The starting design is an 88-residue minibinder modelled against a putative restriction endonuclease domain-containing protein from Cyanobacteriota. It sits along the target's N-terminal segment, holding it with two strands through backbone hydrogen bonds. All structures and outcomes described here come from computation, not experiment.

Target sequence: MTITLAAPLNQIVLSPGSAMTVSGLTWQHYQLLLEELGDDRATRLTYSNGVLEIRMPSQLHEIINRLLSKIIFALAEELELESVDLGSTTWNREDLDQGIEPDSCFFIQNAHRVQGINPDIPSDLPPDLVVEVDIASASDRKLAIYQAPGVPELWVYGKGRVKILDLRGEQVTEAERSLAFPAIASEQLHAWIVLRERETDLMVVKTVRQFCKTLGQ

Starting binder sequence: DDLDDDNLNDIVEVTLFLDDDVDPKVDIDTDDDDYVTVTIYLGDGFIVEITTDTFGNPVEVEVEFEYNPDDGTLTITVKVYFIDDDDD

Computed backbone of the complex, before any changes:
């Protein structure tokens, strides 16, 4: 029995907040789907070992993802670090039989290795920090997808809370503090996310900046 | 069942090319408070799994299969409805 996704992919309908996983696909199928979909889409694709996931972010998830990106920028600025925001850039590793399109990804400590708007990123240099919204209920297999290419740190939002995950060891562990921003505790990060429930993103970011200024007293 | 489009929370639709007949098997898992998962087994290890956020609401799921013999396509449609079980 041979089963393939019907092209064109405009015949796939995903409501915001939904995901579809299809098994039995080859790396070549995944690459053709990426080419067909192009860069101008709201969906996020993840492929690992014959399994493709297509996710459509919800409005809440986009709000949180964008807020976390603004928080990261403010932290880098106030803590005198660099930041290169690559958004949902696809990270393909054919040697690992996987491709990953995070909600957001960043270089902080390695920002100097990623300059310009057409950077030539070494194939063995993963982002310093990845943000994923809605991965909190995901299987251990999805967490391993980020660990295998060597991403050291993952921020995961799900079920109204944010967690910081350390991916550097053989086991994923929940970290009390960010690797990219060691002055920042996971509980503080969560408090800023909760503040967004009653404040604008601008007011949350102002609060982040003020907190960082107290660290430098 | 007479589910109204006004209650439709989510729809997922995918079209597949098939070179052979399939007898799809469907598993619907609503045990998670936050998500509903629909798993469709098409044979030979080919699986379509659809997960959607329920936002904590009770849901009802319809899964429809439409086979077009003219071009050998199977369209799978999953519709998720919010259930209004308390109309006070």
């Amino acid at each position: 029995m041979t089963i393939t996704l019907a092209a064109p992919l405009n015949q796939i309908v995903l409501s915001p907040g939904s995901a579809m996983t299809v098994s039995g696909l080859t790396w070549q199928h995944y690459q053709l789907l990426l080419e067909e979909l192009g860069d101008d889409r709201a969906t996020r694709l993840t492929y690992s070992n014959g399994v493709l996931e297509i996710r459509m972010p919800s409005q809440l998830h986009e709000i949180i993802n964008r807020l976390l990106s603004k928080i990261i920028f403010a932290l880098a600025e106030e803590l005198e670090l660099e930041s290169v925001d690559l958004g949902s850039t696809t990270w393909n590793r054919e040697d690992l039989d996987q491709g990953i399109e995070p909600d957001s990804c960043f270089f902080i400590q390695n920002a100097h290795r990623v300059q310009g708007i057409n950077p030539d990123i070494p194939s063995d240099l993963p982002p310093d920090l990845v943000v994923e919204v809605d991965i909190a209920s995901a299987s251990d297999r999805k967490l391993a997808i980020y660990q295998a290419p060597g991403v050291p740190e993952l921020w995961v939002y799900g079920k109204g809370r944010v967690k910081i995950l350390d991916l550097r060891g053989e086991q994923v562990t929940e970290a009390e503090r960010s690797l990219a921003f060691p002055a920042i505790a996971s509980e503080q990060l969560h408090a800023w996310i909760v503040l967004r429930e009653r404040e604008t993103d601008l007011m949350v970011v102002k609060t982040v900046r003020q907190f960082c200024k107290t660290l430098g007293q | 069942d007479d589910l109204d489009d006004d209650n439709l929370n989510d729809i997922v639709e995918v079209t597949l090319f098939l070179d052979d007949d399939v007898d799809p098997k469907v598993d619907i898992d609503t045990d998670d408070d936050d998500y509903v998962t629909v798993t469709i087994y098409l044979g030979d290890g080919f699986i379509v799994e659809i997960t959607t956020d329920t936002f904590g609401n009770p849901v009802e799921v319809e899964v429809e299969f439409e086979y077009n013999p003219d071009d050998g396509t199977l369209t799978i449609t999953v519709k998720v409805y919010f259930i209004d079980d308390d109309d006070d």

The binder's first strand, around Asp10 to Leu18, follows the target's extended N-terminal loop, and binder Asp19 meets target Thr2 just beyond it. The fourth strand, around Phe46 to Thr52, pairs with the target strand running from Gly17 to Ser23. Binder Val14, Val48 and Ile50 gather around target Met20. Every mutation below is in the binder.

## Variant 1: Val48→Ala

Val48→Ala is predicted to be damaging. In the starting design this fourth-strand valine rests against target Met20, whereas the alanine variant cannot be placed reliably on the target. Trimming the side chain to a methyl group probably leaves the hydrophobic cluster underfilled, though there is no dependable structure to check this against.

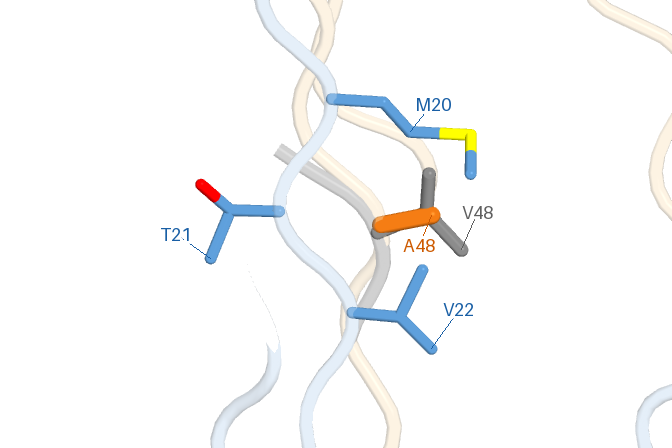
Binder Val48→Ala beside target Met20, Thr21 and Val22, with the old side chain gray, the new one orange and target residues blue. Only one of the repeated predictions is pictured each time, with dashes for its possible hydrogen bonds; the discussion ignores those that don't recur across predictions.

## Variant 2: Glu13→Lys and Ile50→Val

Together, Glu13→Lys and Ile50→Val are predicted to be strongly advantageous, and the variant becomes the working design. Lys13 keeps the glutamate's backbone hydrogen bonding and contact with target Val13, and Val50 still touches target Met20. Binder Phe46 trades target Val22 for Met1, while binder Asp44 loses its bond to the Met1 backbone. These modest shifts do not explain so large a gain, and neither the charge reversal nor the smaller side chain can be credited alone.

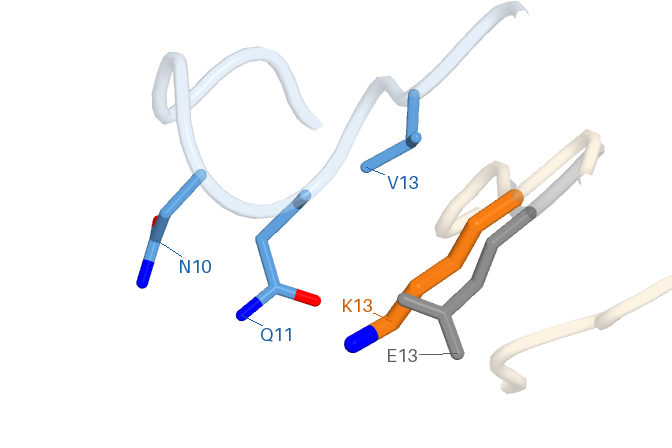
Binder Glu13→Lys with target Asn10, Gln11 and Val13.

## Variant 3: Asp19→Met and Glu49→Asn

The pairing of Asp19→Met with Glu49→Asn is predicted to be severely damaging. Asp19, in the loop after the first strand, hydrogen-bonds through its carboxylate to both the side chain and backbone of target Thr2. Methionine gives up these bonds and a contact with target Met1, though its main chain still pairs with Thr2. Asn49 preserves the backbone pairing with target Thr21. The lost polar anchor is the more visible suspect, but either mutation could contribute.

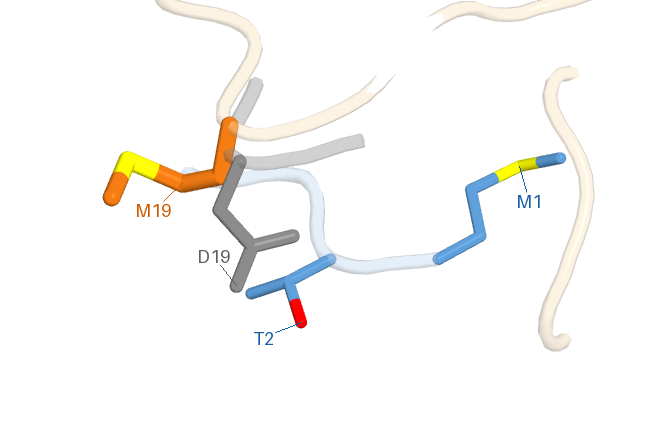
Binder Asp19→Met with target Met1 and Thr2.

## Variant 4: Asp19→Trp

On its own, Asp19→Trp is predicted to be highly damaging. Tryptophan lies against target Thr2 but retains none of the aspartate's hydrogen bonds, even between backbones. Binder Val12 also parts from target Met20, and binder Phe46 from Met1. A bulky ring seems a poor substitute for a compact acceptor beside a threonine hydroxyl and an exposed backbone.

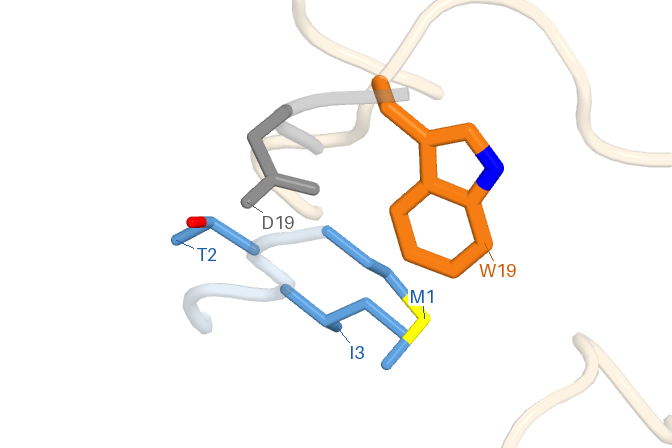
Binder Asp19→Trp with target Met1, Thr2 and Ile3.

## Variant 5: Glu49→Thr and Thr51→Val

Glu49→Thr combined with Thr51→Val is predicted to be damaging. Both fourth-strand positions keep their backbone hydrogen bonds, 49 with target Thr21 and 51 with target Ala19. Threonine and valine generally suit strands, and the contacts offer no explanation for the decline. Intact strand pairing evidently does not guarantee an equally good prediction.

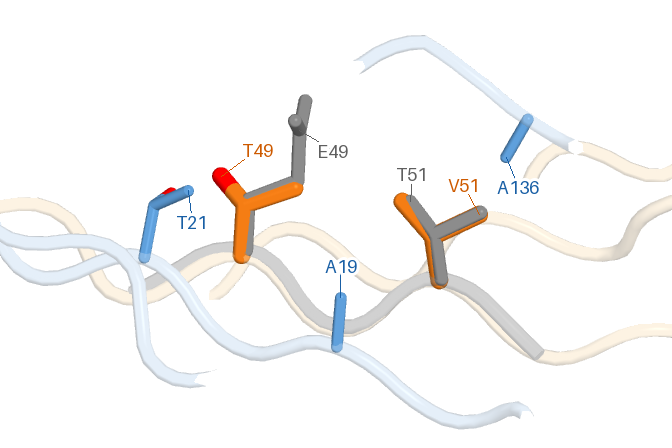
Binder Glu49→Thr and Thr51→Val with target Ala19, Thr21 and Ala136.

## Variant 6: Val14→Ala and Asp20→Gln

Val14→Ala with Asp20→Gln is predicted to be advantageous, and both pass into the working design. Ala14 still reaches target Met20. Where Asp20 touched target Met1, the longer, neutral Gln20 hydrogen-bonds to the backbone of target Thr2 and meets Ile3.

The target's loop also shifts along the first strand. Binder Thr15 switches its backbone partner from target Ala6 to Asn10, and binder Leu16 exchanges target Ile3 for Leu9. The gain may come from this rearrangement, the new glutamine bond or both, and the two mutations cannot be separated.

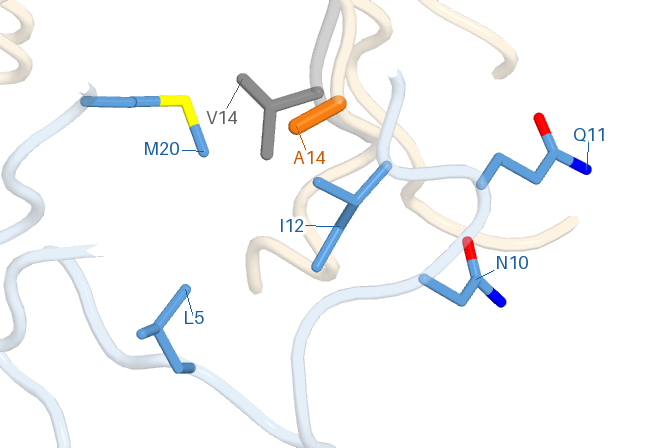
Binder Val14→Ala with target Leu5, Asn10, Gln11, Ile12 and Met20.

## Variant 7: Phe46→Ile

The single mutation Phe46→Ile is predicted to be advantageous and is carried forward. At the start of the fourth strand, the phenylalanine ring spanned target Ile3, Leu5, Val22, Ser23 and Gly24. Isoleucine concentrates on target Ile3, Thr4 and Leu5, and binder Tyr35 gains a contact with target Ile135. A compact branched side chain may nestle better among the aliphatic residues of the N-terminus, even though it reaches less of the target.

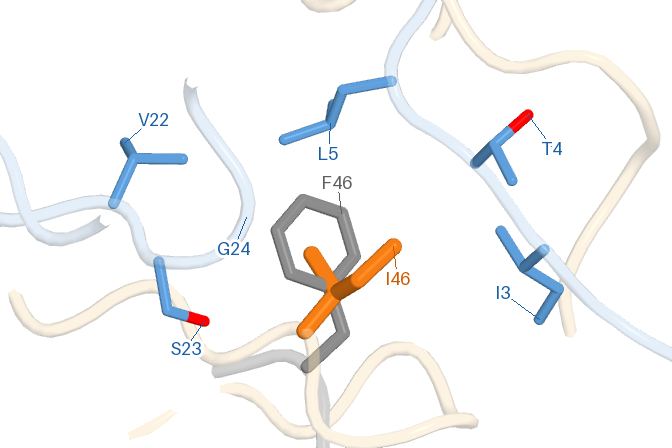
Binder Phe46→Ile with target Ile3, Thr4, Leu5, Val22, Ser23 and Gly24.

## Variant 8: Thr52→Ile and Asp53→Glu

Thr52→Ile and Asp53→Glu are predicted to be tolerated together, with no real change, so the working design stands. At the far end of the fourth strand, Thr52 hydrogen-bonds to target Ser18, while isoleucine only grazes Ser18 and Gly17. Glu53 keeps the backbone pairing with target Gly17 and adds contact there, but brings its negative charge near target Asp134. Either these interactions matter little or their effects offset one another.

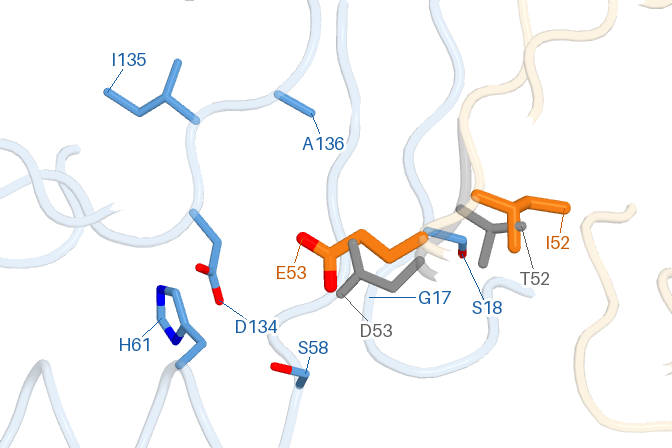
Binder Thr52→Ile and Asp53→Glu with target Gly17, Ser18, Asp134 and neighbouring residues.

## Variant 9: Lys13→Thr

Lys13→Thr is predicted to be very damaging. Threonine preserves the backbone pairing with target Val13 but loses the side-chain contact that both lysine and the original glutamate made. Binder Thr15 also loses its hydrogen bond to target Gln11, binder Val12 leaves target Met20, and binder Thr52 draws back from target Ser18. This suggests that position 13 needs a side chain long enough to lie across the valine, without showing whether positive charge matters.

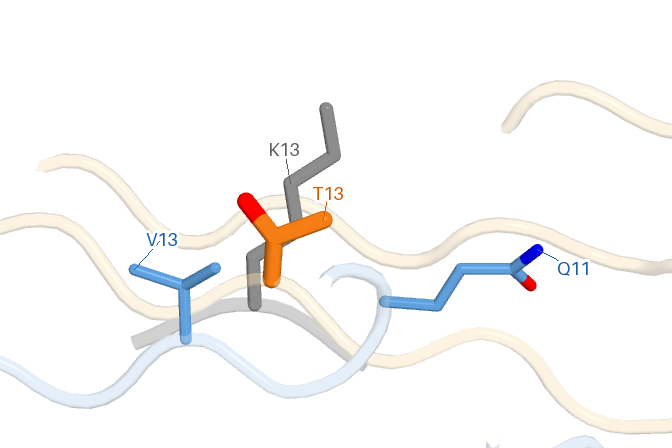
Binder Lys13→Thr with target Gln11 and Val13.

## Variant 10: Phe17→Pro and Asp53→Glu

The combination of Phe17→Pro and Asp53→Glu is predicted to be tolerated, performing about as well as the working design, and is not adopted. Phe17, in the first strand, now pairs with the backbone of target Ala6 and touches Ala7 and Asn10. Proline loses only the Asn10 contact. It has no amide hydrogen, so the surviving bond presumably uses its carbonyl. Glu53 again adds contact with target Gly17. The aromatic ring appears dispensable, at least in this pairing.

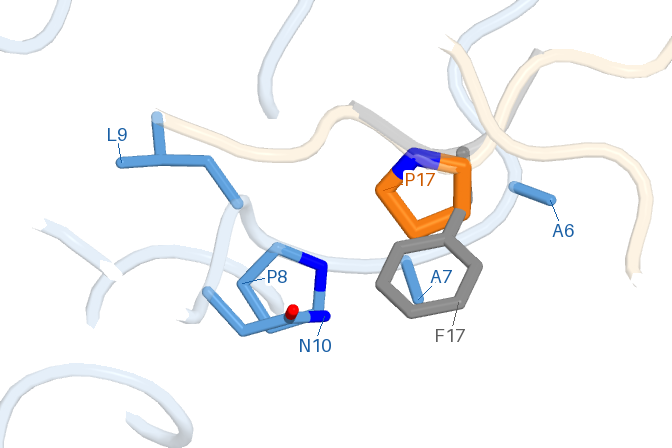
Binder Phe17→Pro with target Ala6, Ala7, Pro8, Leu9 and Asn10.

## Variant 11: Leu18→Tyr and Asp19→Leu

Leu18→Tyr with Asp19→Leu is predicted to be severely damaging. In the working design, Leu18 sits against target Leu5, and Asp19 now directs its hydrogen bonds to target Thr4. Tyrosine contacts target Ile3 instead, while Leu19 merely brushes Thr2 and Thr4. Binder Lys13 also loses its side-chain contact with target Val13. Leucine is close to aspartate in shape, so the lost bonds fit a need for polarity at 19, although the tyrosine may share the blame.

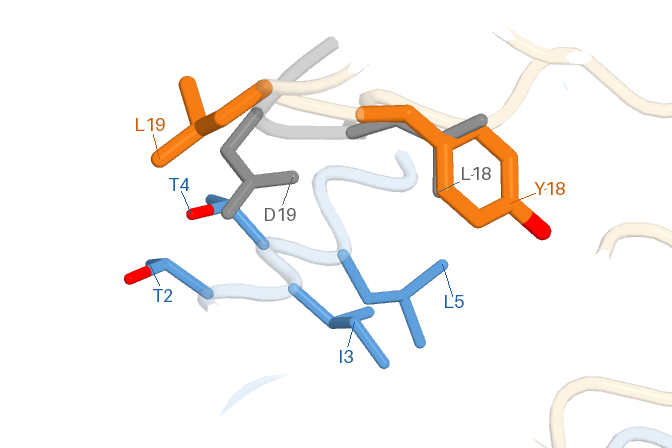
Binder Leu18→Tyr and Asp19→Leu with target Thr2, Ile3, Thr4 and Leu5.

## Variant 12: Gln20→Met and Glu49→Val

Making Gln20→Met alongside Glu49→Val is predicted to be damaging. Methionine stays beside target Met1 but lacks the glutamine's contact with Ile3 and its hydrogen bond to the Thr2 backbone. Val49 still pairs with target Thr21, while binder Tyr35 loses its packing against target Ile135. The missing amide is a plausible cause. However, every variant replacing Glu49 has also fared worse, always with a second mutation, so its role remains open.

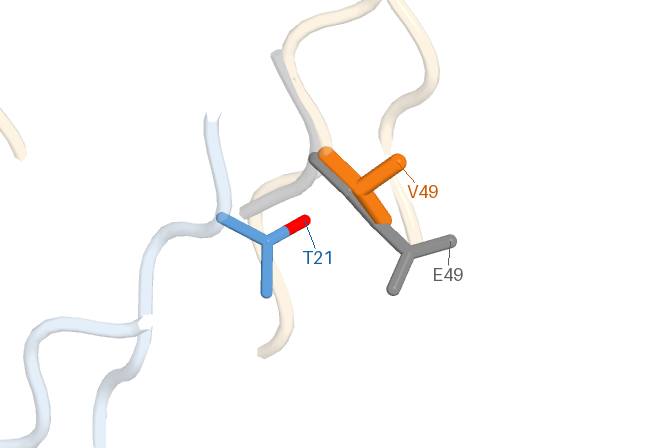
Binder Glu49→Val with target Thr21.

## Variant 13: Phe17→Trp and Leu18→Tyr

Jointly, Phe17→Trp and Leu18→Tyr are predicted to be highly damaging. Tryptophan touches target Thr4, Ala6 and Pro8, but the backbone bond to Ala6 is gone. Tyr18 again meets target Ile3 in place of Leu5. Further away, binder Asp10 loses contact with target Ser15, and binder Gly45 its hydrogen bond to target Ser23. Enlarging these adjacent side chains may push the target's loop out of register, though neither is tested alone.

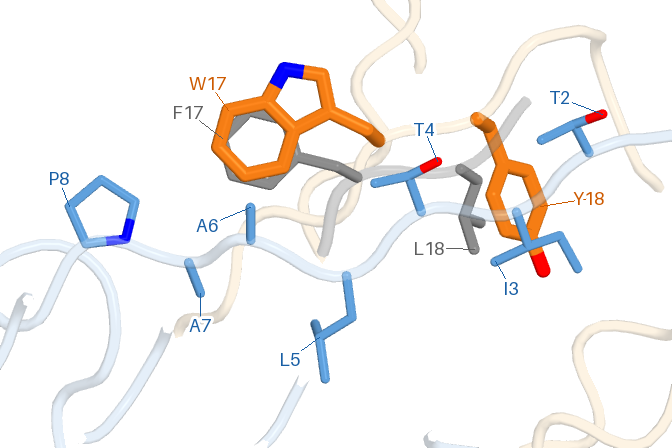
Binder Phe17→Trp and Leu18→Tyr along the target loop from Thr2 to Pro8.

## Variant 14: Val48→Leu

Though chemically conservative, Val48→Leu is predicted to be strongly damaging. Leucine touches target Met20 and Val22 just as valine does, but binder Val50 loses Met20 and binder Tyr35 loses packing against target Ile135. The longer side chain may crowd the cluster. Since alanine also fares worse, this site seems to want valine's size, and perhaps its strand-favoring branch next to the backbone.

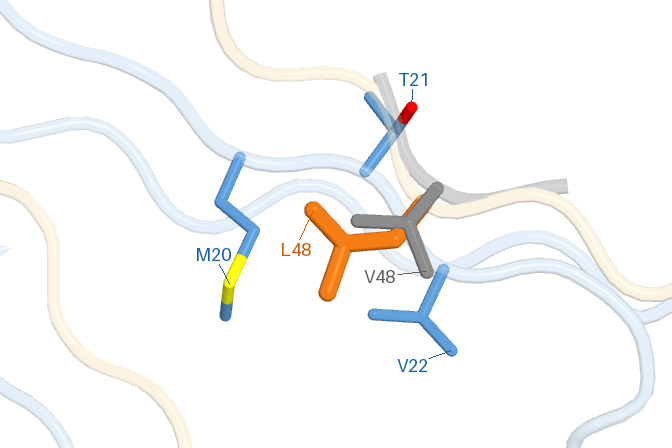
Binder Val48→Leu with target Met20, Thr21 and Val22.

## Variant 15: Asp53→Glu

Taken alone, Asp53→Glu is predicted to be tolerated, with essentially no effect, and the aspartate stays. Glutamate maintains the backbone pairing with target Gly17 and adds a contact that brings no evident benefit. This makes it less likely that Glu53 was masking a cost of Ile52 or Pro17 in the earlier combinations.

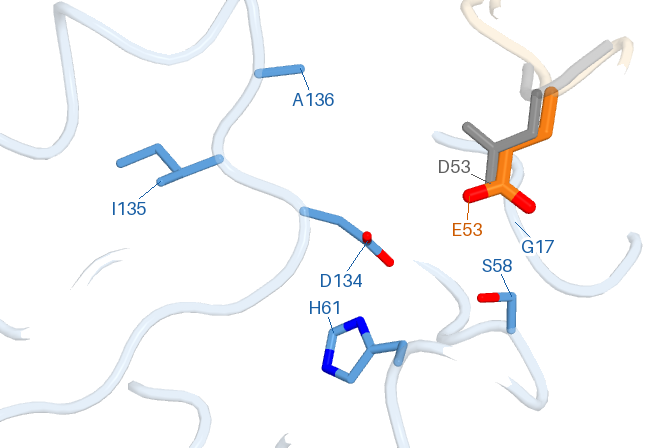
Binder Asp53→Glu with target Gly17, Asp134, Ile135 and neighbouring residues.

## Variant 16: Ala14→Asp and Leu16→Trp

Ala14→Asp together with Leu16→Trp is predicted to be severely damaging. These first-strand residues normally face hydrophobic partners, Ala14 against target Met20 and Leu16 against target Leu5. The variant yields no trustworthy bound arrangement, so its contacts are unknown. Burying a carboxylate beside methionine or forcing in an indole could each plausibly disrupt the interface.

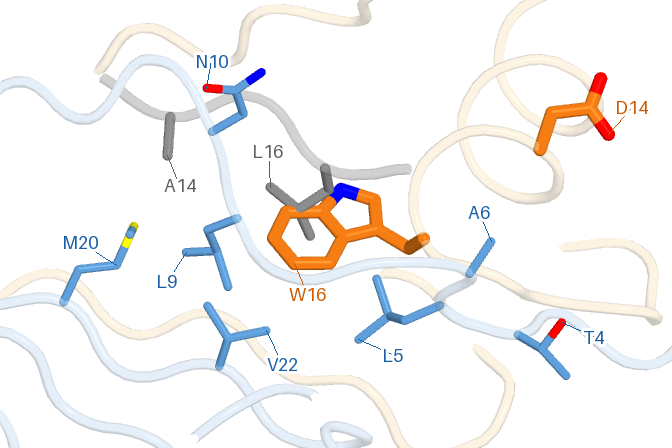
Binder Ala14→Asp and Leu16→Trp laid onto the working design's pose, with target Leu5, Met20 and neighbouring residues.

## The final design and what the target favors

The best design overall is variant 7, which carries Glu13→Lys, Val14→Ala, Asp20→Gln, Phe46→Ile and Ile50→Val. It is predicted to be far better than the start, and its interface is modelled with confidence.

Final binder sequence: DDLDDDNLNDIVKATLFLDQDVDPKVDIDTDDDDYVTVTIYLGDGIIVEVTTDTFGNPVEVEVEFEYNPDDGTLTITVKVYFIDDDDD

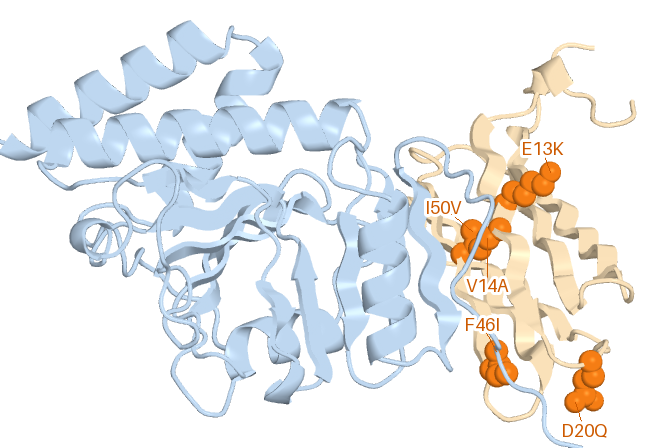
The whole final complex, with the target pale blue, the binder pale orange and the side chains that differ from the start as orange spheres.

The predictions favor a binder that pairs one strand with the target's N-terminal loop and another with its Gly17 to Ser23 strand, supported by closely fitted aliphatic side chains. Around target Met20, that means valine at binder position 48, accompanied by Val12, Ala14 and Val50. Around target Leu5, it means Ile46, Leu16 and Leu18.

Toward the target's N-terminal tip, the predictions favor polar binder residues, with Asp19 bonding to Thr4 and, less certainly, Gln20 to the Thr2 backbone. Binder position 13 appears to need a long side chain, such as lysine, across target Val13. Binder Glu49 is prudent to keep, although its contribution is never isolated, while positions 17, 52 and 53 allow some latitude.

The predictions argue against hydrophobic replacements for Asp19, threonine at 13, and either shrinking or enlarging Val48. On the evidence of paired mutations, they also discourage charge at 14 and bulky aromatics at 16 and 18, where the binder faces the target's hydrophobic side chains.